# Editing a minibinder against ribosome-binding factor A

The starting design is a 70-residue minibinder of two helices, lying across helices, strands and loops of its target, ribosome-binding factor A from the Terrabacteria group.

Target sequence: MSIKTERLANLLVKEISSILMTEIKDEDIKFVTITHLDLSSDLSYAKVYCTVLNDENRDKCIHDLNGAKGFIRSELMKRKLEMRKIPELNFVFDESIDYGNKIEKIIKEIHEND

Starting binder: SEEAERLMALIRQNLEERFQIVREKYQAPLEQSDELGISKEAIREKLRRVLAVMERYAEEQLREVEEEAQ

Modelled complex:
């Protein structure tokens, strides 16, 4: 990934996180946190990785967040970012939040057999 | 290069600002844990994991920028 693409990805993470904090009042999605963003090399598409507070509501929360992507893109446009156009956004759950728990569970199982 | 070094500094600065935002965002759930039905311990653990994941991705991004500059 180029330095230009990395700079734009970093900018988008910052700006989308700000929009989620300041402009979103929906109880279902206000506690979503962005962990990282993969920006396509042609800058047309961004996969936005997210975590939620309550895992019981994960699927609904991500579904509702994707329903708000038009509003989020509109807010990004108002910010007059140094981009010719704003990429299409796709919000997905960040599965990596679970990997630490899986490893810890395996370690505990090893110690229990001692 | 100077451009890569400035970007790495910006990535670190933005990470610290985002950490502050996430910690601030988690104050309300901590105060409302009884109403939410989630223990304070579980909320603090989620916060810790989120910050750790954010840090891990920033470290990966810094390595990619450094490699690109070589």
């Amino acid at each position: 990934m180029s330095i230009k693409t990395e700079r734009l990805a970093n900018l988008l993470v910052k700006e989308i996180s700000s929009i989620l904090m300041t402009e979103i009042k929906d109880e279902d999605i206000k506690f979503v946190t962005i962990t990282h963003l993969d920006l396509s090399s042609d800058l047309s598409y961004a996969k936005v990785y997210c975590t939620v507070l309550n895992d019981e509501n994960r699927d609904k929360c991500i579904h509702d967040l994707n329903g708000a992507k038009g509003f989020i893109r509109s807010e990004l446009m108002k910010r007059k970012l140094e981009m010719r156009k704003i990429p299409e956004l796709n919000f997905v759950f960040d599965e990596s939040i679970d990997y630490g728990n899986k490893i810890e569970k395996i370690i505990k199982e090893i110690h229990e057999n001692d | 290069s100077e451009e890569a070094e400035r970007l790495m500094a910006l990535i670190r600065q933005n990470l610290e600002e985002r950490f502050q935002i996430v910690r601030e965002k988690y104050q309300a759930p901590l105060e409302q844990s009884d109403e939410l039905g989630i223990s304070k311990e579980a909320i603090r653990e989620k916060l810790r994991r989120v910050l750790a994941v954010m840090e891990r991705y920033a470290e990966e991004q810094l390595r990619e920028v450094e490699e690109e500059a070589q």

Helix 1 runs along the target's first helix toward target F31, while helix 2 crosses target T35 and I97. All structures and outcomes here are computed, not measured. Each candidate edits the current lead, initially the starting design, and edits always name binder residues.

## L10F and E64F

Problem: L10 grazes target N10, and E64 sits near the like charge of target E6. Are L10F and E64F predicted to be beneficial, detrimental or neutral?

Solution: Detrimental. F10 packs against target N10 and F64 against S2 and E6, but binder E3 and N14 lose packing and Y57 loses a hydrogen bond. The rings may shift the binder's seating.

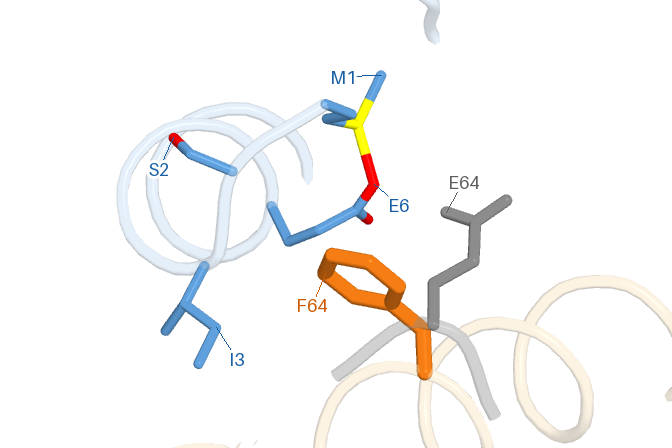
E64F near target S2 and E6, with the old side chain gray, the new one orange and target residues blue. Throughout, dashed lines are the polar contacts of just the one model drawn; some don't hold up in repeat predictions, and the text doesn't count them.

## E24S

Problem: E24 only brushes target M21. Is E24S expected to enhance or reduce affinity?

Solution: Expected to do neither. Serine makes no lasting contact, and there was probably little to lose.

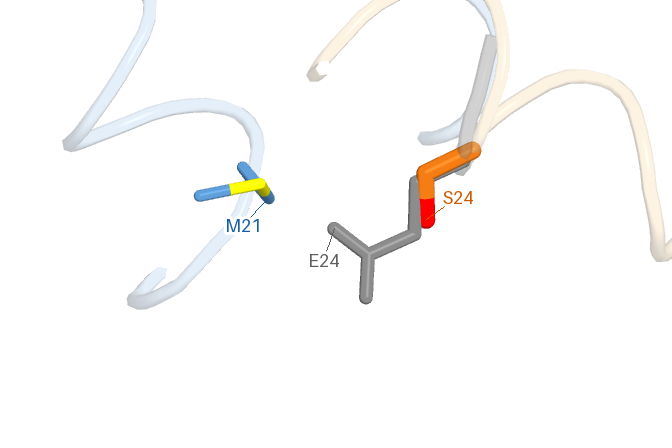
E24S beside target M21.

## K25R and R49I

Problem: K25 hydrogen-bonds to the target backbone at K30 and V32 and touches F31. R49 rests on target I97 and N101. Predicted verdict on K25R with R49I?

Solution: Strongly detrimental. I49 keeps both neighbors, but R25 gives up target V32 and F31 while reaching M21. Arginine's broad tip may fit this backbone poorly, though either edit could be responsible.

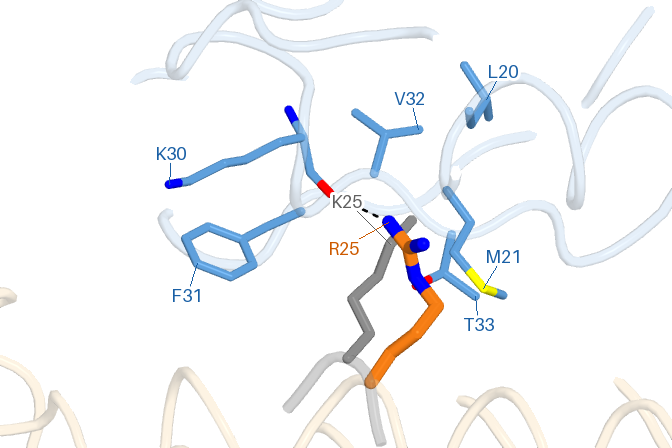
K25R near target M21, K30, F31 and V32.

## V53N and R56L

Problem: V53 packs against target T35 and I97, and R56 hydrogen-bonds to target S96. Do V53N and R56L leave predicted binding better or worse?

Solution: Much worse. N53 takes over the bond to target S96 and L56 reaches I103, but valine's packing disappears. A polar amide probably suits that nonpolar contact badly.

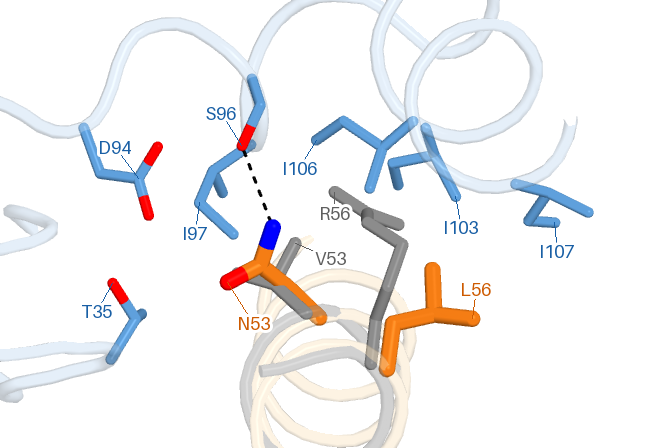
V53N and R56L among target T35, S96, I97 and I103.

## E17D and R18H

Problem: E17 forms a salt bridge with target K14. R18 touches target V13 and bonds to the backbone of I34 and T35. What do E17D and R18H do to predicted binding?

Solution: They improve it, and this becomes the current lead. D17 keeps the bridge and adds packing on target K14. H18 retains target V13 and I34, packs against T35 and hydrogen-bonds to S17. Shorter side chains may let the helix settle closer, though neither edit is tested alone.

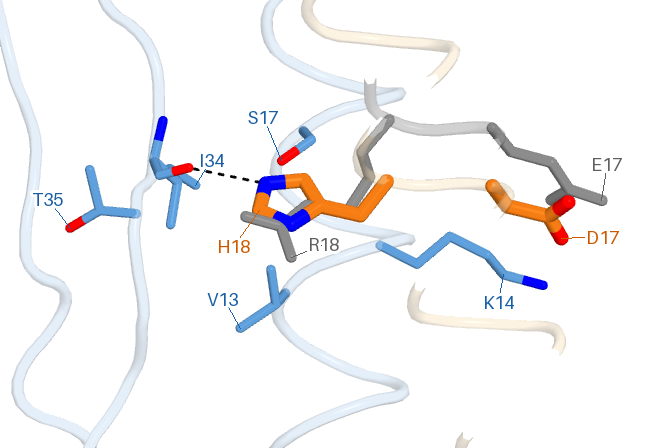
E17D and R18H with target V13, K14, S17, I34 and T35.

## D17K and K46S

Problem: D17 and K46 form salt bridges with target K14 and D55, respectively. Is modelled binding tighter or looser after D17K and K46S?

Solution: Far looser, with no reliable binding pose. The likely cause is that both charge pairs are removed, and one becomes repulsive.

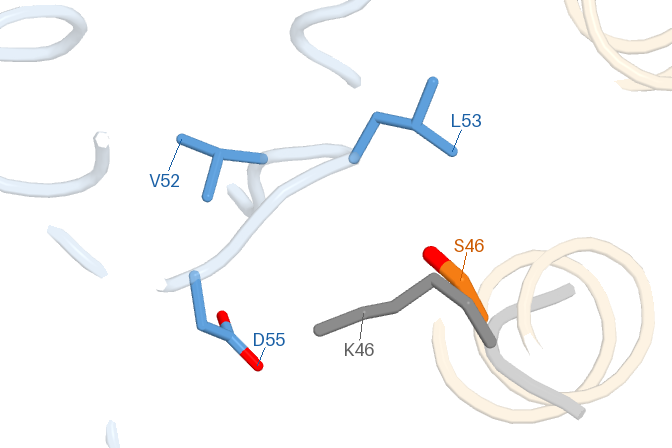
K46S near target V52, L53 and D55, overlaid on the earlier design's pose.

## Q61D

Problem: Q61 hydrogen-bonds to the side chain and backbone of target E6. Which predicted label fits Q61D: beneficial, detrimental or neutral?

Solution: Neutral. D61 still touches target E6 but trades the bonds for a like charge. The contacts do not explain why this is tolerated.

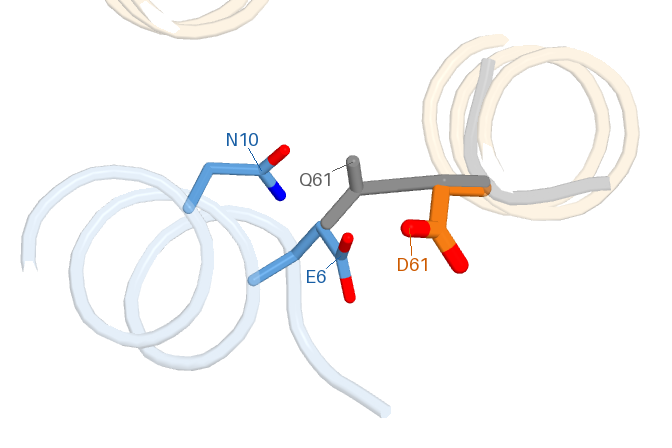
Q61D near target E6 and N10.

## P29D and A69P

Problem: P29 lies against target F31 and L53, while A69 scarcely reaches target I3. Are P29D and A69P expected to enhance or reduce affinity?

Solution: Expected to reduce it sharply, and the model finds no convincing pose. A charge against two hydrophobic residues is a plausible cause, although the new proline could also disturb the end of helix 2.

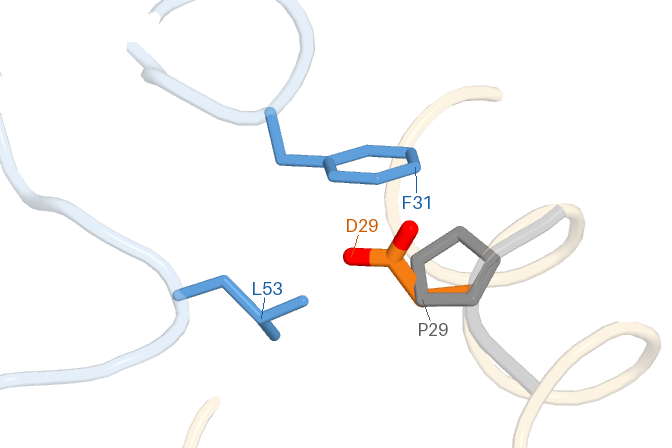
P29D by target F31 and L53, overlaid on the earlier design's pose.

## L10V

Problem: In the current lead, L10 packs against target R7. Predicted verdict on L10V?

Solution: Neutral. Valine keeps that contact, so a smaller hydrophobic side chain seems sufficient.

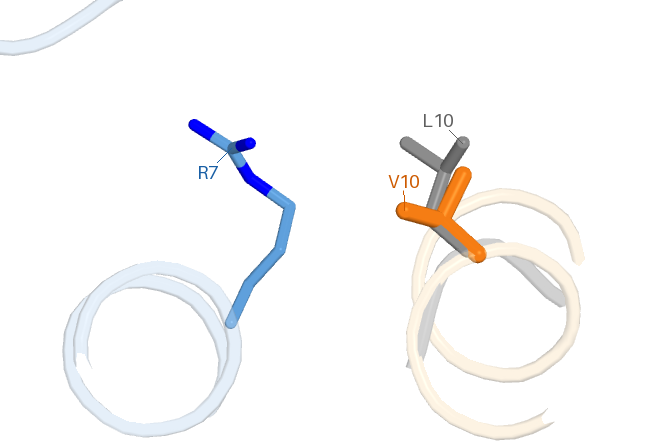
L10V beside target R7.

## P29A

Problem: P29, within helix 1, still contacts target F31 and L53. Does P29A leave predicted binding better or worse?

Solution: Better, so P29A joins the current lead. Alanine touches only target F31, and binder R49 gains a bond to the backbone of target I97. Replacing proline restores a backbone hydrogen-bond donor, which may steady the helix without adding charge.

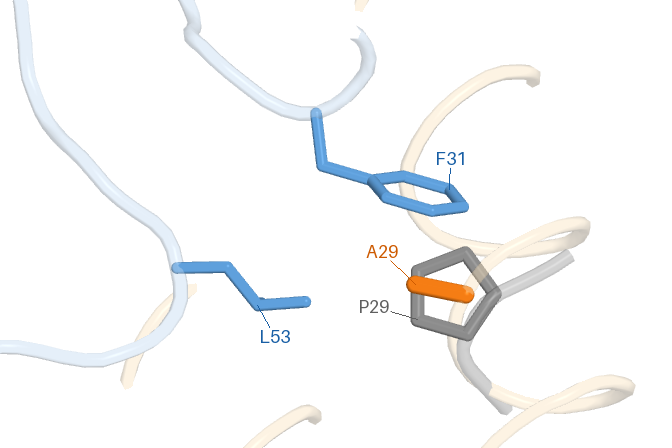
P29A with target F31 and L53.

## I21M and R49D

Problem: I21 packs against target S17, S18 and M21. R49 touches target I97 and bonds to its backbone. How do I21M and R49D affect predicted binding?

Solution: Hardly at all. Binder M21 additionally reaches target K14, while D49 swaps the backbone bond for one to target N101. Gains and losses may cancel.

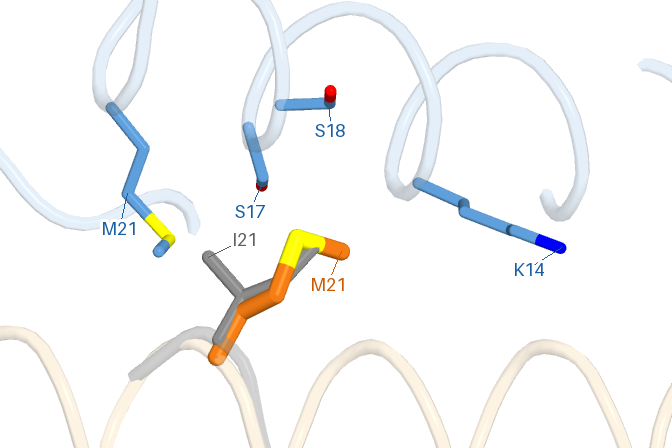
I21M along target K14, S17, S18 and M21.

## Y57H

Problem: Y57 rests on target T35 and H36. Tighter or looser modelled binding after Y57H?

Solution: Neither, really. Histidine loses target T35 but packs against and hydrogen-bonds to H36, apparently an even trade.

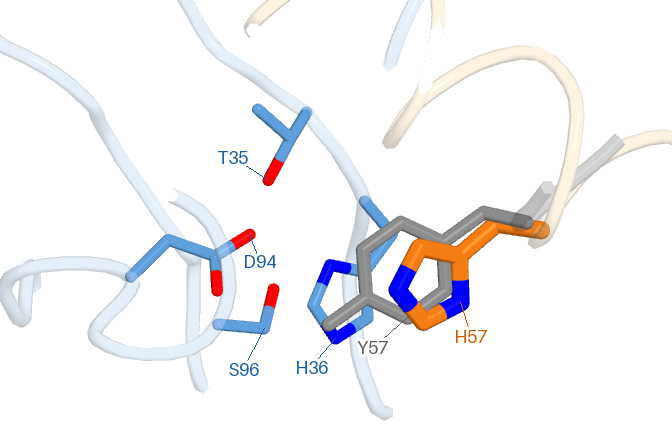
Y57H near target T35, H36, D94 and S96.

## L7W and N14Q

Problem: L7 contacts target I3 and R7, and N14 hydrogen-bonds to target N10 and K14. Are L7W and N14Q predicted to be beneficial, detrimental or neutral?

Solution: Neutral. W7 keeps the same partners. Q14 still bonds to target N10 but exchanges K14 for the backbone of R7. The extra size seems to rearrange contacts without improving them.

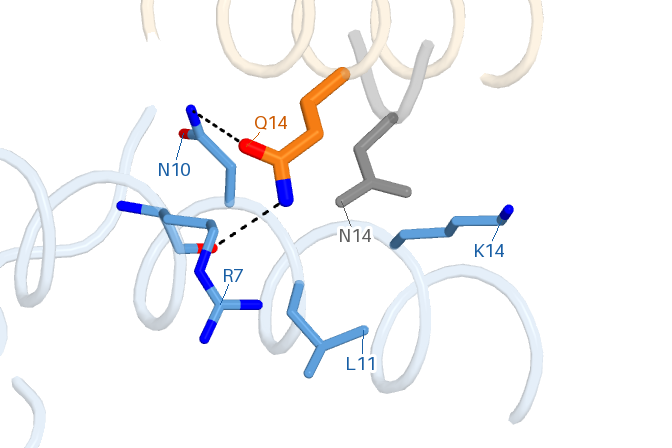
N14Q among target R7, N10, L11 and K14.

## V22A and K25Q

Problem: V22 packs against target T33. K25 touches target M21 and F31 and bonds to the backbone of K30 and V32. Are V22A and K25Q expected to enhance or reduce affinity?

Solution: Expected to enhance it, and both enter the current lead. A22 nearly lets go of target T33, while Q25 hydrogen-bonds to it and keeps M21 and the V32 backbone. Alanine may make room for the amide, but their contributions cannot be separated.

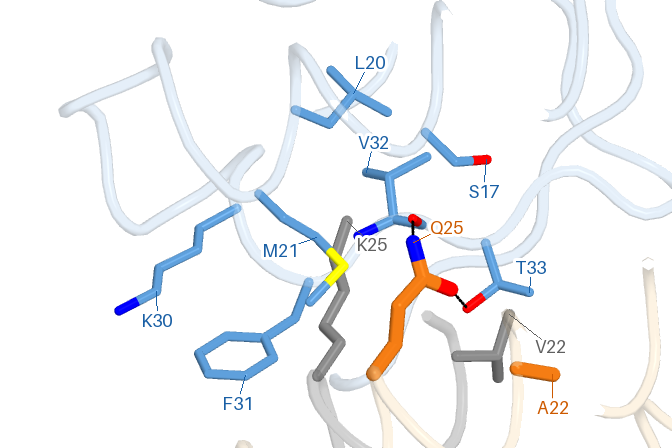
V22A and K25Q near target M21, K30, V32 and T33.

## A29I and Q32L

Problem: A29 contacts target F31, and Q32 skims target K30 and F31. Predicted verdict on A29I with Q32L?

Solution: Neutral. Both new residues pack against target F31, and I29 reaches L53. However, binder Y26 and I43 lose target L53, and I38 loses N54, so the added bulk seems to displace existing packing.

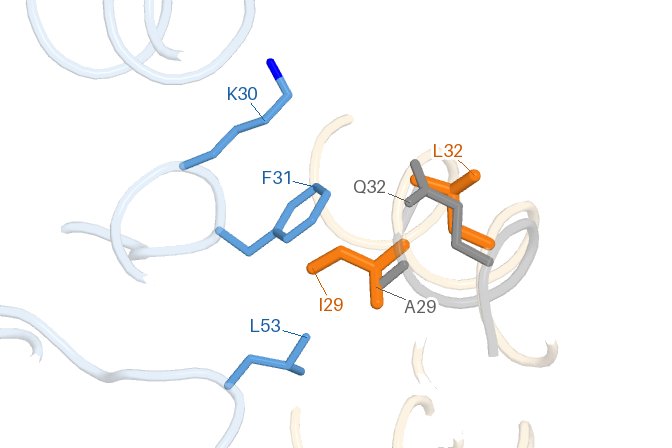
A29I and Q32L by target K30, F31 and L53.

## R6N and L36H

Problem: R6 leans on target I3, and L36 on target F31. Do R6N and L36H leave predicted binding better or worse?

Solution: Neither; it looks about equal. N6 largely withdraws from target I3, and H36 shifts to target L53. These contacts near the two ends of helix 1 appear adaptable.

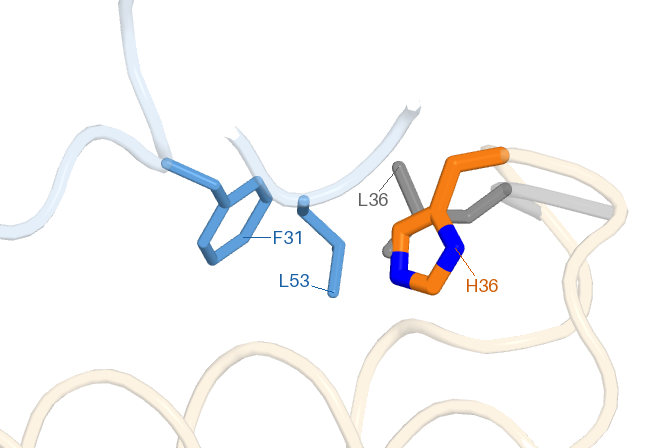
L36H near target F31 and L53.

## V50W

Problem: V50, in helix 2, packs against target T51. What does V50W do to predicted binding?

Solution: It impairs it severely. Tryptophan touches target T33, T51 and L53 and hydrogen-bonds to T51, while binder I43 loses L53. Despite the extra contacts, the ring is probably too large for the space over these strands.

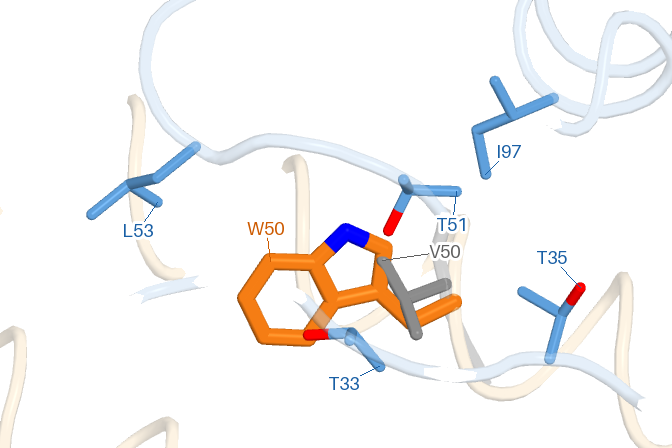
V50W among target T33, T35, T51 and L53.

## A28E

Problem: A28 makes only glancing contact with target F31. Tighter or looser modelled binding after A28E?

Solution: Neither, really. Glutamate forms a salt bridge with target K30 and packs against F31. A bridge at the rim may gain little because water competes for both charges.

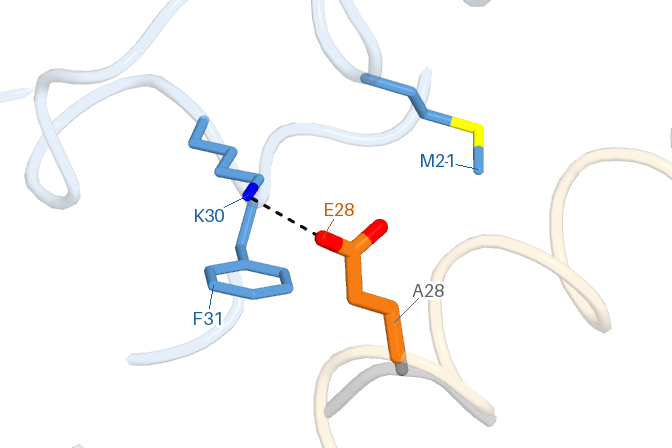
A28E near target M21, K30 and F31.

## What this target wants

The best design carries E17D, R18H, V22A, K25Q and P29A. It is predicted to bind far better than the starting design, with a confidently modelled interface.

Final binder: SEEAERLMALIRQNLEDHFQIAREQYQAALEQSDELGISKEAIREKLRRVLAVMERYAEEQLREVEEEAQ

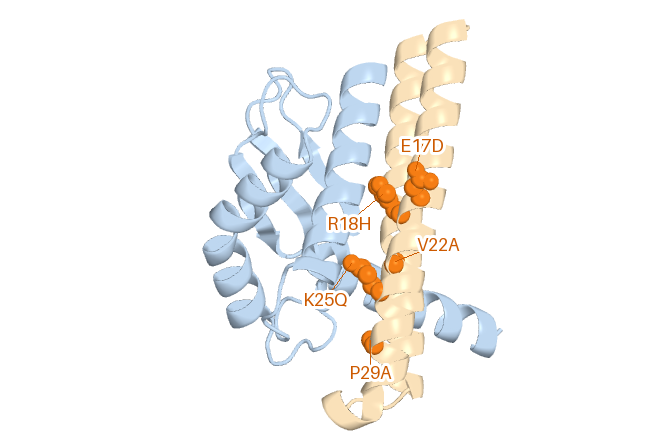
The final complex, with the target pale blue, the binder pale orange and side chains that differ from the start as orange spheres.

On helix 1, the predictions favor compact polar side chains: D17 paired with target K14, H18 against target V13, and Q25, alongside a small A22, bonding to target V32 and T33. These edits arrived in pairs, so individual credit is uncertain. Position 29, facing target F31, does better with alanine than with proline.

On helix 2, the predictions favor keeping small hydrophobic side chains at 50 and 53, over target T51, T35 and I97, and a positive charge at 46 opposite target D55. Binder positions 10, 24, 28, 57 and 61 each tolerate the single edit tried.

The clearest thing to avoid is a bulky ring at 50. Paired edits also argue against breaking both salt bridges, arginine at 25, aspartate at 29, a polar residue at 53, and phenylalanines at 10 and 64 together. Across this surface, the predictions reward a close fit more than added contacts.